# A nanobody against a Sphingomonas SGNH/GDSL hydrolase family protein

Target sequence: MLDCLLLGDSIATGIAAVLNAGGPICAVAARVGAGSGELAAQIAKAGPYPVTIVSMGTNDKRGSTGLDTNLANARMALGRARVLWVLPYDRRAAYSVTQVAFRFGDELIDLAGFATRDRIHPASYREVAAALPK

Starting nanobody (VHH) sequence: QVQLVETGGGSVQAGDSLTLSCAASERTSSILSMGWYRQVPGKEREPVAALYIGLGITNYADSVEGRFTISRDNAKNTMYLRMSSLKPEDTAVYYCAALYRGSRGRGLFYWGQGTQVTVSS

Predicted structure:
């Protein structure tokens, strides 16, 4: 029985590694380097889960126009799932993720509250995973 | 602990205007977004309008765009929803909502108790 789904990018894969360290708790459809355009395919491949954690936005290039639309479409495809968004360090992308989280009443965690090693990835995925809302 | 208190609901006729207020119990620079949701009995709560603090960017549901305006008085820590050209379809309980960034980056949603808006034809 898998209780959760990780979607999105390398940050989601890092969180998944910590959550699954003691055995498979979450399914992982995330891909290192994924942009928001991949979310629909990740959701279709994974199927439904009661809790979904999404990290997205850091790999959408500056000036890209698809992020907001892709996030909203992905969220609609997740239906009644409990969704937790991970806001990237990039504040423009974090803004877009905040919009979808607020629109749909989802939960979020903001990576800006955690130390970073390169302004993209948290220094400790263990600390991020420990702070996730239950 | 944040408390949100809605005021300004009531009964009006189609075509009238009404302004809802939402007072937050605490000022904080950690507010990410504030907004309004509404719920018709037997249906799911739906978003109406949102305001992103700091940049002043607003979003509206398609059904209310052009008729409703969300705004905030920073000095009073109060958010408003000005509703004009009201229709019977706008009848609902209106909830104020706020999204805060808490400790360790956690997003915290707070909801008001709701205020009834009734629009008669």
């Amino acid at each position: 029985m898998l209780d959760c789904l990780l979607l999105g990018d390398s940050i989601a894969t890092g969180i998944a590694a910590v959550l699954n360290a003691g055995g498979p708790i979450c399914a992982v459809a995330a891909r290192v380097g994924a942009g928001s355009g991949e979310l629909a395919a990740q959701i279709a491949k994974a199927g439904p889960y009661p809790v979904t954690i999404v990290s997205m936005g850091t790999n959408d290039k500056r000036g890209s126009t698809g992020l907001d639309t892709n996030l909203a479409n992905a969220r609609m495809a997740l239906g009644r799932a409990r969704v937790l968004w991970v806001l990237p360090y990039d504040r423009r992308a974090a803004y877009s993720v905040t919009q979808v989280a607020f629109r749909f009443g989802d939960e979020l965690i903001d990576l800006a509250g955690f130390a970073t090693r390169d302004r993209i990835h948290p220094a400790s995925y263990r600390e991020v995973a420990a702070a996730l809302p239950k | 602990q944040v408390q949100l208190v809605e005021t300004g609901g009531g009964s009006v006729q189609a075509g009238d205007s009404l302004t809802l207020s939402c007072a937050a119990s605490e000022r904080t620079s950690s507010i990410l977004s504030m907004g309004w949701y509404r719920q018709v009995p037997g249906k799911e709560r739906e978003p109406v309008a949102a305001l992103y603090i700091g940049l002043g960017i607003t979003n509206y549901a398609d059904s209310v765009e052009g008729r409703f305006t969300i705004s905030r008085d920073n000095a009073k820590n109060t958010m408003y929803l000005r509703m004009s050209s009201l229709k019977p379809e706008d009848t609902a309980v209106y909830y104020c909502a706020a999204l805060y960034r808490g400790s360790r980056g956690r997003g915290l949603f707070y909801w008001g108790q709701g205020t009834q808006v009734t629009v008669s034809s």

Residues are numbered sequentially along each chain, without an antibody numbering scheme. The site on the target spans a helix bearing Y95, T98, Q99 and F102, a strand running from E107 to D110, and the end of the chain around A131 and P133.

In the starting design, the binder's CDR2 residues Y52, L55 and I57 gather around target Y95, while its S33, Y37, A50, A97, L99 and F109 surround target F102. In CDR3, binder G105 and G107 form backbone hydrogen bonds with target D110 and L108, respectively.

All structures and outcomes described here are computed predictions, and none has been measured in an experiment. Each variant is made from, and compared with, the best design so far, called the template.

## The CDR loops across the site

What happens when the starting design takes S33H+Y52L+R106N, one edit in each CDR?

Result: The variant scores below the template. Before the edits, binder S33 rests on target F102, binder Y52 lies across target Y95, T98 and Q99, and binder R106 hydrogen-bonds to the target backbone at A131 and L132. The variant cannot be placed reliably on the target, so its contacts are unknown, and no single edit can be blamed.

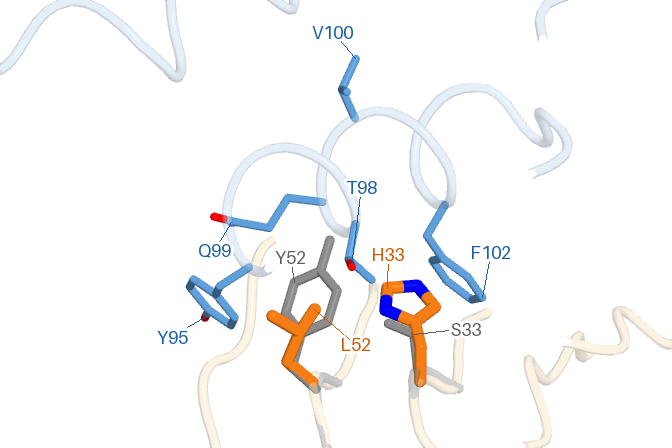
Y52L and S33H are laid onto the earlier design's pose near target Y95, T98, Q99 and F102, with old side chains gray, new ones orange and target residues blue. Throughout, dashed lines are the polar contacts of just the one model drawn; the text follows the consensus of the predictions, so the two can differ.

How does R106Y, in CDR3, fare by itself?

Result: It underperforms in silico, and the starting design remains the template. The arginine leans on target P133 as well as bonding to the nearby backbone. Tyrosine may be unable to replace those hydrogen bonds in this loop, but the modelled pose is too uncertain to tell.

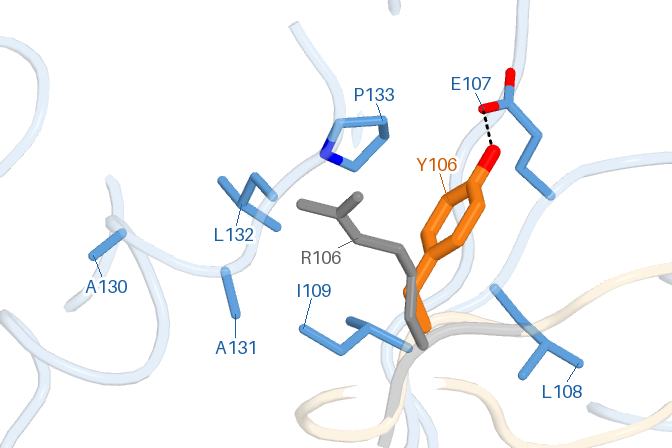
R106Y is shown with target E107, A131, L132 and P133.

What does M34V do in CDR1?

Result: The variant scores about level with the template and is not carried forward. Methionine and valine both merely graze target F102, which suggests that this position contributes little directly. Elsewhere, binder I57 loses its contact with target Y95 at no evident cost.

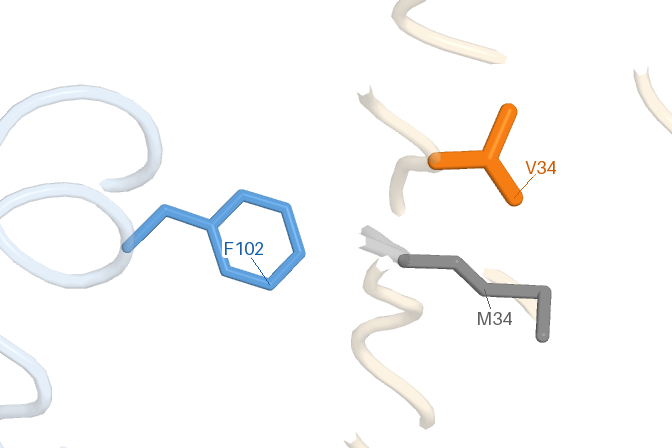
M34V is shown beside target F102.

## CDR2 and the target helix

How does the design respond to L55F in CDR2?

Result: The variant is predicted to bind more tightly and becomes the template. Leucine reaches only target Y95, whereas phenylalanine covers A94, Y95 and T98. Binder Y52 also gains a contact with target F102. The broad, flat ring probably helps by burying more of the helix surface.

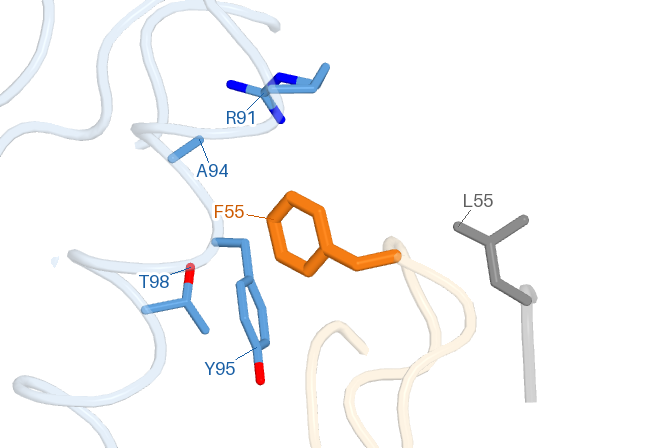
L55F is shown with target R91, A94, Y95 and T98, with the old binder laid onto the new pose.

What if the same position now takes F55I?

Result: Predicted binding is weaker, so F55 stays. No dependable pose emerges to show what replaces the ring's contacts with target A94, Y95 and T98. Since phenylalanine outscores both leucine and isoleucine, size and shape seem to matter here beyond hydrophobicity alone.

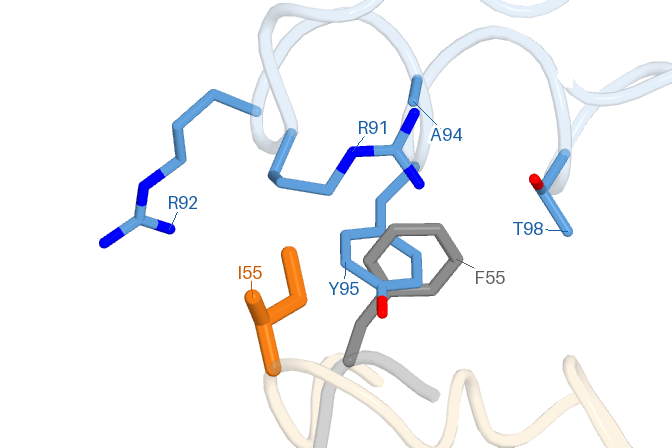
F55I is shown against target R91, A94, Y95 and T98.

What follows from I57V, a little further along CDR2?

Result: There is no clear change in silico, and the template keeps I57. Valine is one carbon smaller but still rests on target Y95, so the extra carbon appears dispensable. Binder R101 also comes close to the like-charged target R91, without an apparent net penalty.

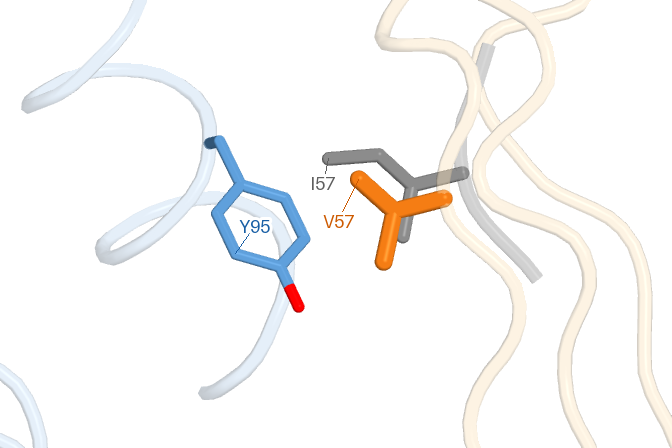
I57V is shown next to target Y95.

## CDR1 and CDR3 around the target strand

What is the effect of L99F in CDR3?

Result: This variant scores below the template and is set aside. Leucine touches target F102 and L108. Phenylalanine keeps both and adds target A101 and D106, while binder F55 picks up target R91. These gains do not explain the outcome, though the ring may crowd a space that suits leucine. More contact need not mean a better fit.

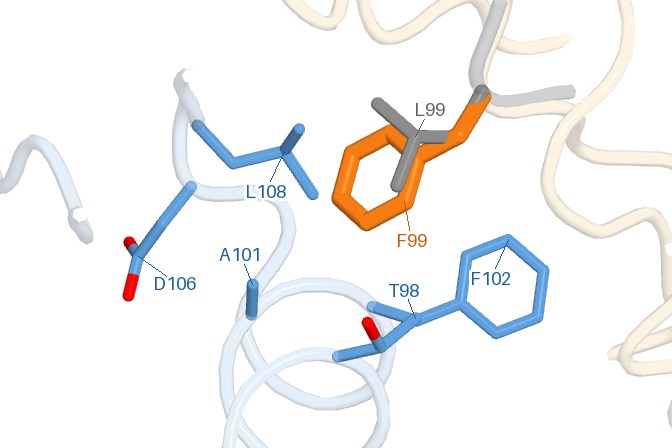
L99F is shown among target A101, F102, D106 and L108.

How does L32F+R106Y+G107Y, spanning CDR1 and CDR3, compare?

Result: It outperforms the template by a wide margin in silico, and all three edits are carried forward. In the outgoing template, binder L32 only brushes target L108; F32 settles against target L87, T98 and L108. Binder R106 rests on target P133; Y106 keeps that contact, adds target L84 and E107, and hydrogen-bonds to E107. Binder Y107 preserves glycine's backbone hydrogen bond with target L108 and now packs against that residue too.

Other parts of CDR3 also engage. Binder S103 and R104 hydrogen-bond to the target backbone at A131 and G113, respectively, and R104 forms a salt bridge with target E127. The rings plausibly cover hydrophobic surface that was underused, but the gain belongs to the edits as a set. R106Y alone scores below the starting design, so its value may depend on its neighbours.

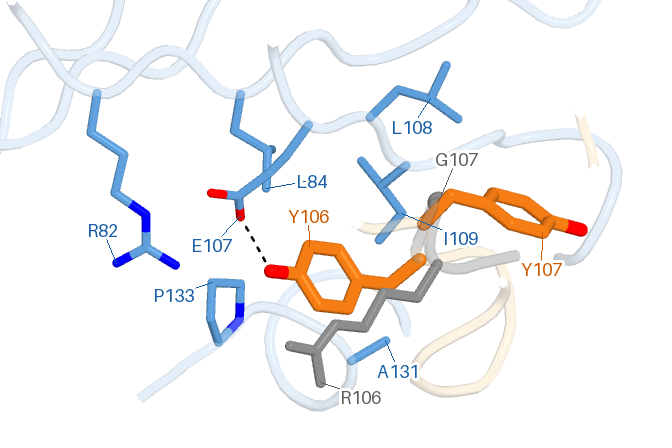
R106Y and G107Y are shown with target L84, E107, L108 and P133.

What happens with F32V in CDR1?

Result: The variant is predicted to bind far more weakly, and F32 is retained. The ring spans target L87, T98 and L108, while valine makes no lasting contact with the target. Binder S103 loses its hydrogen bond to target A131, and the binder's own L108 leaves target E107, although binder Y107 gains contacts with target D110. Valine is probably too short to reach this largely hydrophobic patch.

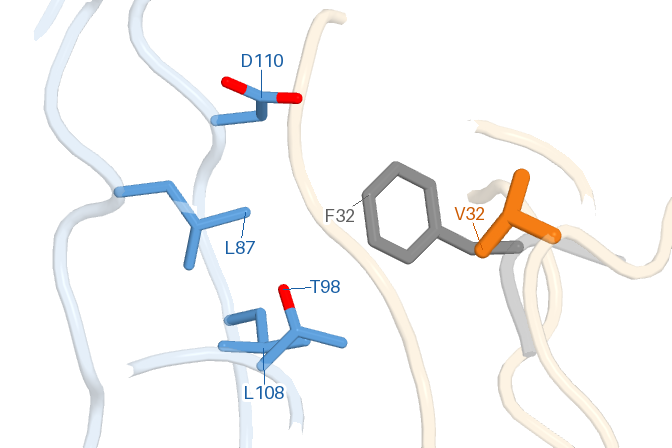
F32V is shown with target L87, T98, L108 and D110.

And what happens with S33V, next door?

Result: This variant scores above the template and replaces it. Both serine and valine sit against target F102, and binder Y52 loses its contact with that ring, so no new partner accounts for the gain. A likely reason is that valine's methyl groups suit an aromatic neighbour better than serine's hydroxyl, which is costly to remove from water.

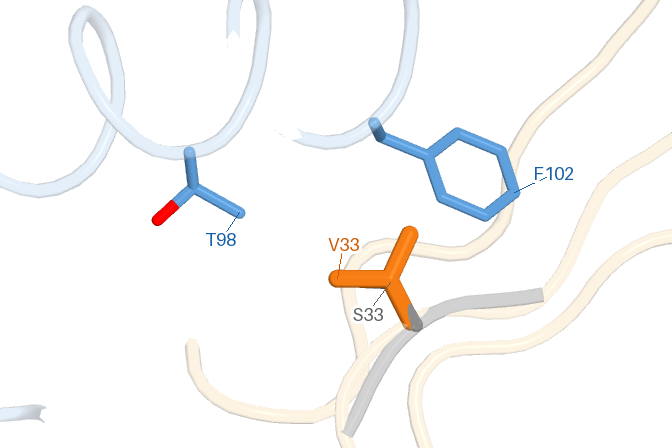
S33V is shown near target T98 and F102.

How does the design respond to Y107D in CDR3?

Result: It falls far below the template in silico, so Y107 stays. Like tyrosine, aspartate touches target L108 and keeps the backbone hydrogen bond. However, it puts a negative charge beside that leucine and near target D110, which is probably unfavorable.

Elsewhere, binder S103 and R104 lose their hydrogen bonds to the target backbone, and binder F55 parts from target R91. A new hydrogen bond from binder N59 to target Q99 and a salt bridge from binder R101 to target D110 evidently do not compensate.

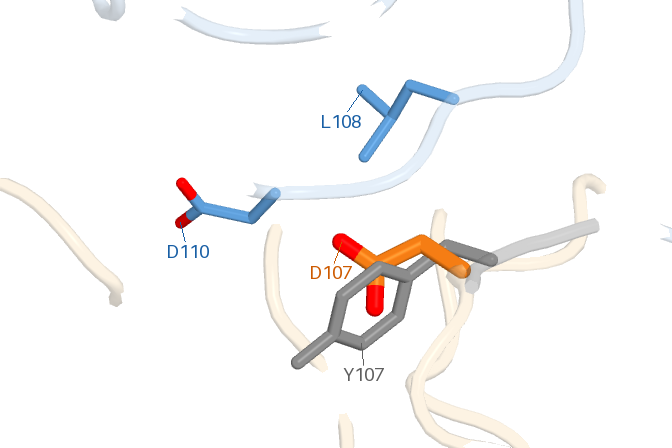
Y107D is shown beside target L108 and D110.

What does R104I do in the same loop?

Result: Predicted binding is about the same, and the template is unchanged. Arginine hydrogen-bonds to the backbone of target G113, lies against F114 and pairs with E127. Isoleucine only skims target G113, F114 and A131, and binder S103 loses its hydrogen bond as well. The contacts do not explain the level outcome; perhaps these polar interactions gain little over interactions with water.

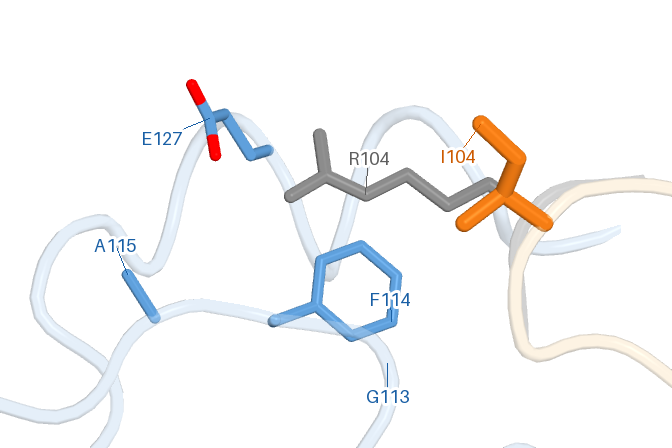
R104I is shown with target G113, F114, A115 and E127.

## The surroundings of target Y95 and F102

What comes of combining F55L+N59L+L99F across CDR2 and CDR3?

Result: The combination scores far below the template and is dropped. Binder F55 covers target R91, A94, Y95 and T98, whereas L55 retains only Y95. Binder L59 trades asparagine's hydrogen bond to target Y95 for packing on Y95 and Q99. At binder position 99, the contacts widen from target F102 to include A101, D106 and L108. Binder F32 also loses touch with target T98.

Earlier variants make both F55L and L99F plausible contributors to the decline, but the effect of N59L cannot be separated from theirs.

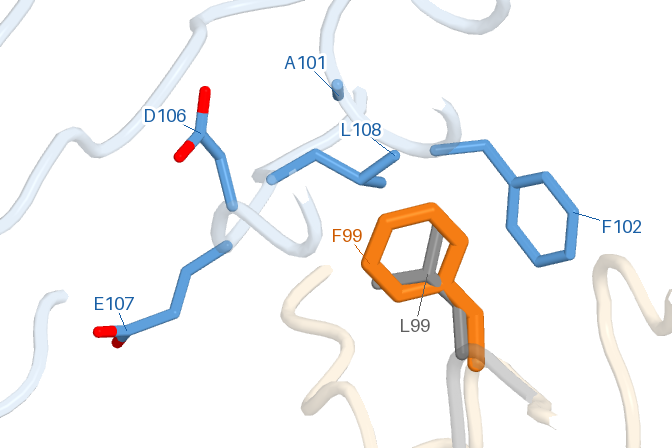
L99F is shown with target A101, F102, D106, E107 and L108.

How does the single CDR2 edit N59Y fare?

Result: It roughly matches the template in silico and is not adopted. Asparagine's hydrogen bond to target Y95 disappears, and tyrosine finds no consistent partner on the target. That bond therefore seems to add little.

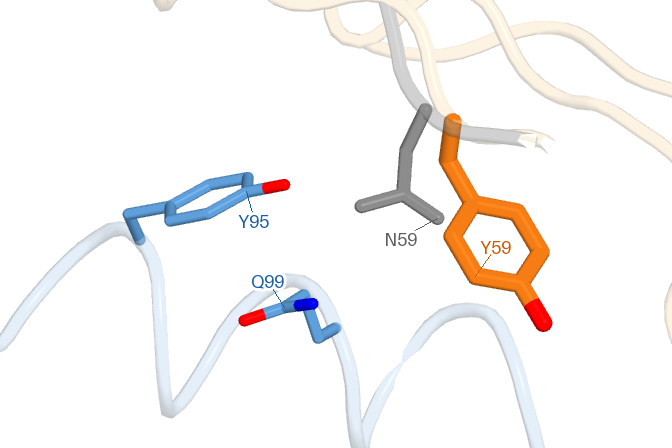
N59Y is shown near target Y95 and Q99.

What is the effect of F109W, near the end of CDR3?

Result: The variant underperforms in silico, leaving F109 in place. Phenylalanine lies against target F102 and G105. Tryptophan keeps both, touches target D106 and hydrogen-bonds to its backbone.

The packing around target F102 shifts, however: binder P47 and Y52 gain contact with it while binder A97 and L99 lose theirs. Binder Y37 also loses its hydrogen bond to the backbone of target R103. The larger ring may disturb a snug arrangement more than its new contacts repay.

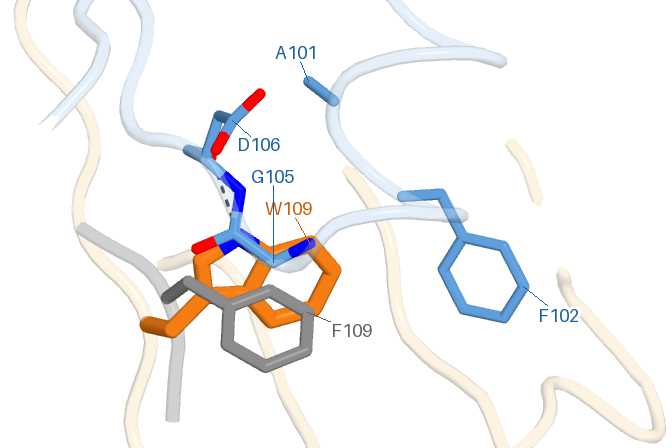
F109W is shown with target A101, F102, G105 and D106.

## The whole interface

The best design overall carries L32F+S33V+L55F+R106Y+G107Y. It scores far above the starting nanobody, and its interface is predicted with confidence.

Final sequence: QVQLVETGGGSVQAGDSLTLSCAASERTSSIFVMGWYRQVPGKEREPVAALYIGFGITNYADSVEGRFTISRDNAKNTMYLRMSSLKPEDTAVYYCAALYRGSRGYYLFYWGQGTQVTVSS

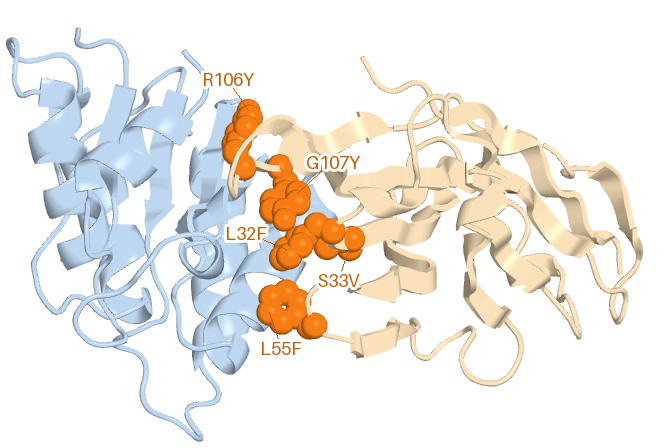
The final complex is shown with the target pale blue, the binder pale orange and the side chains that differ from the start as orange spheres.

The predictions favor a binder that surrounds target F102 closely and spreads aromatic rings over the neighbouring surfaces. On the binder, they favor phenylalanine at 55 for the helix around target Y95, and phenylalanine at 32 for the patch formed by target L87, T98 and L108. Alongside F32, tyrosines at binder 106 and 107 suit the target strand, where binder G105 and Y107 supply backbone hydrogen bonds.

Around target F102, the preference is for a small hydrophobic valine at binder 33, leucine at 99 and phenylalanine at 109. Binder Y37, A50 and A97 complete this enclosure, though no variant tests them. Binder positions 34, 57, 59 and 104 each tolerate the one replacement tried.

The predictions argue against smaller aliphatic side chains at binder 32 and 55, aspartate at 107, R106Y without its accompanying edits, and added bulk at 99 or 109, even when that bulk makes new contacts.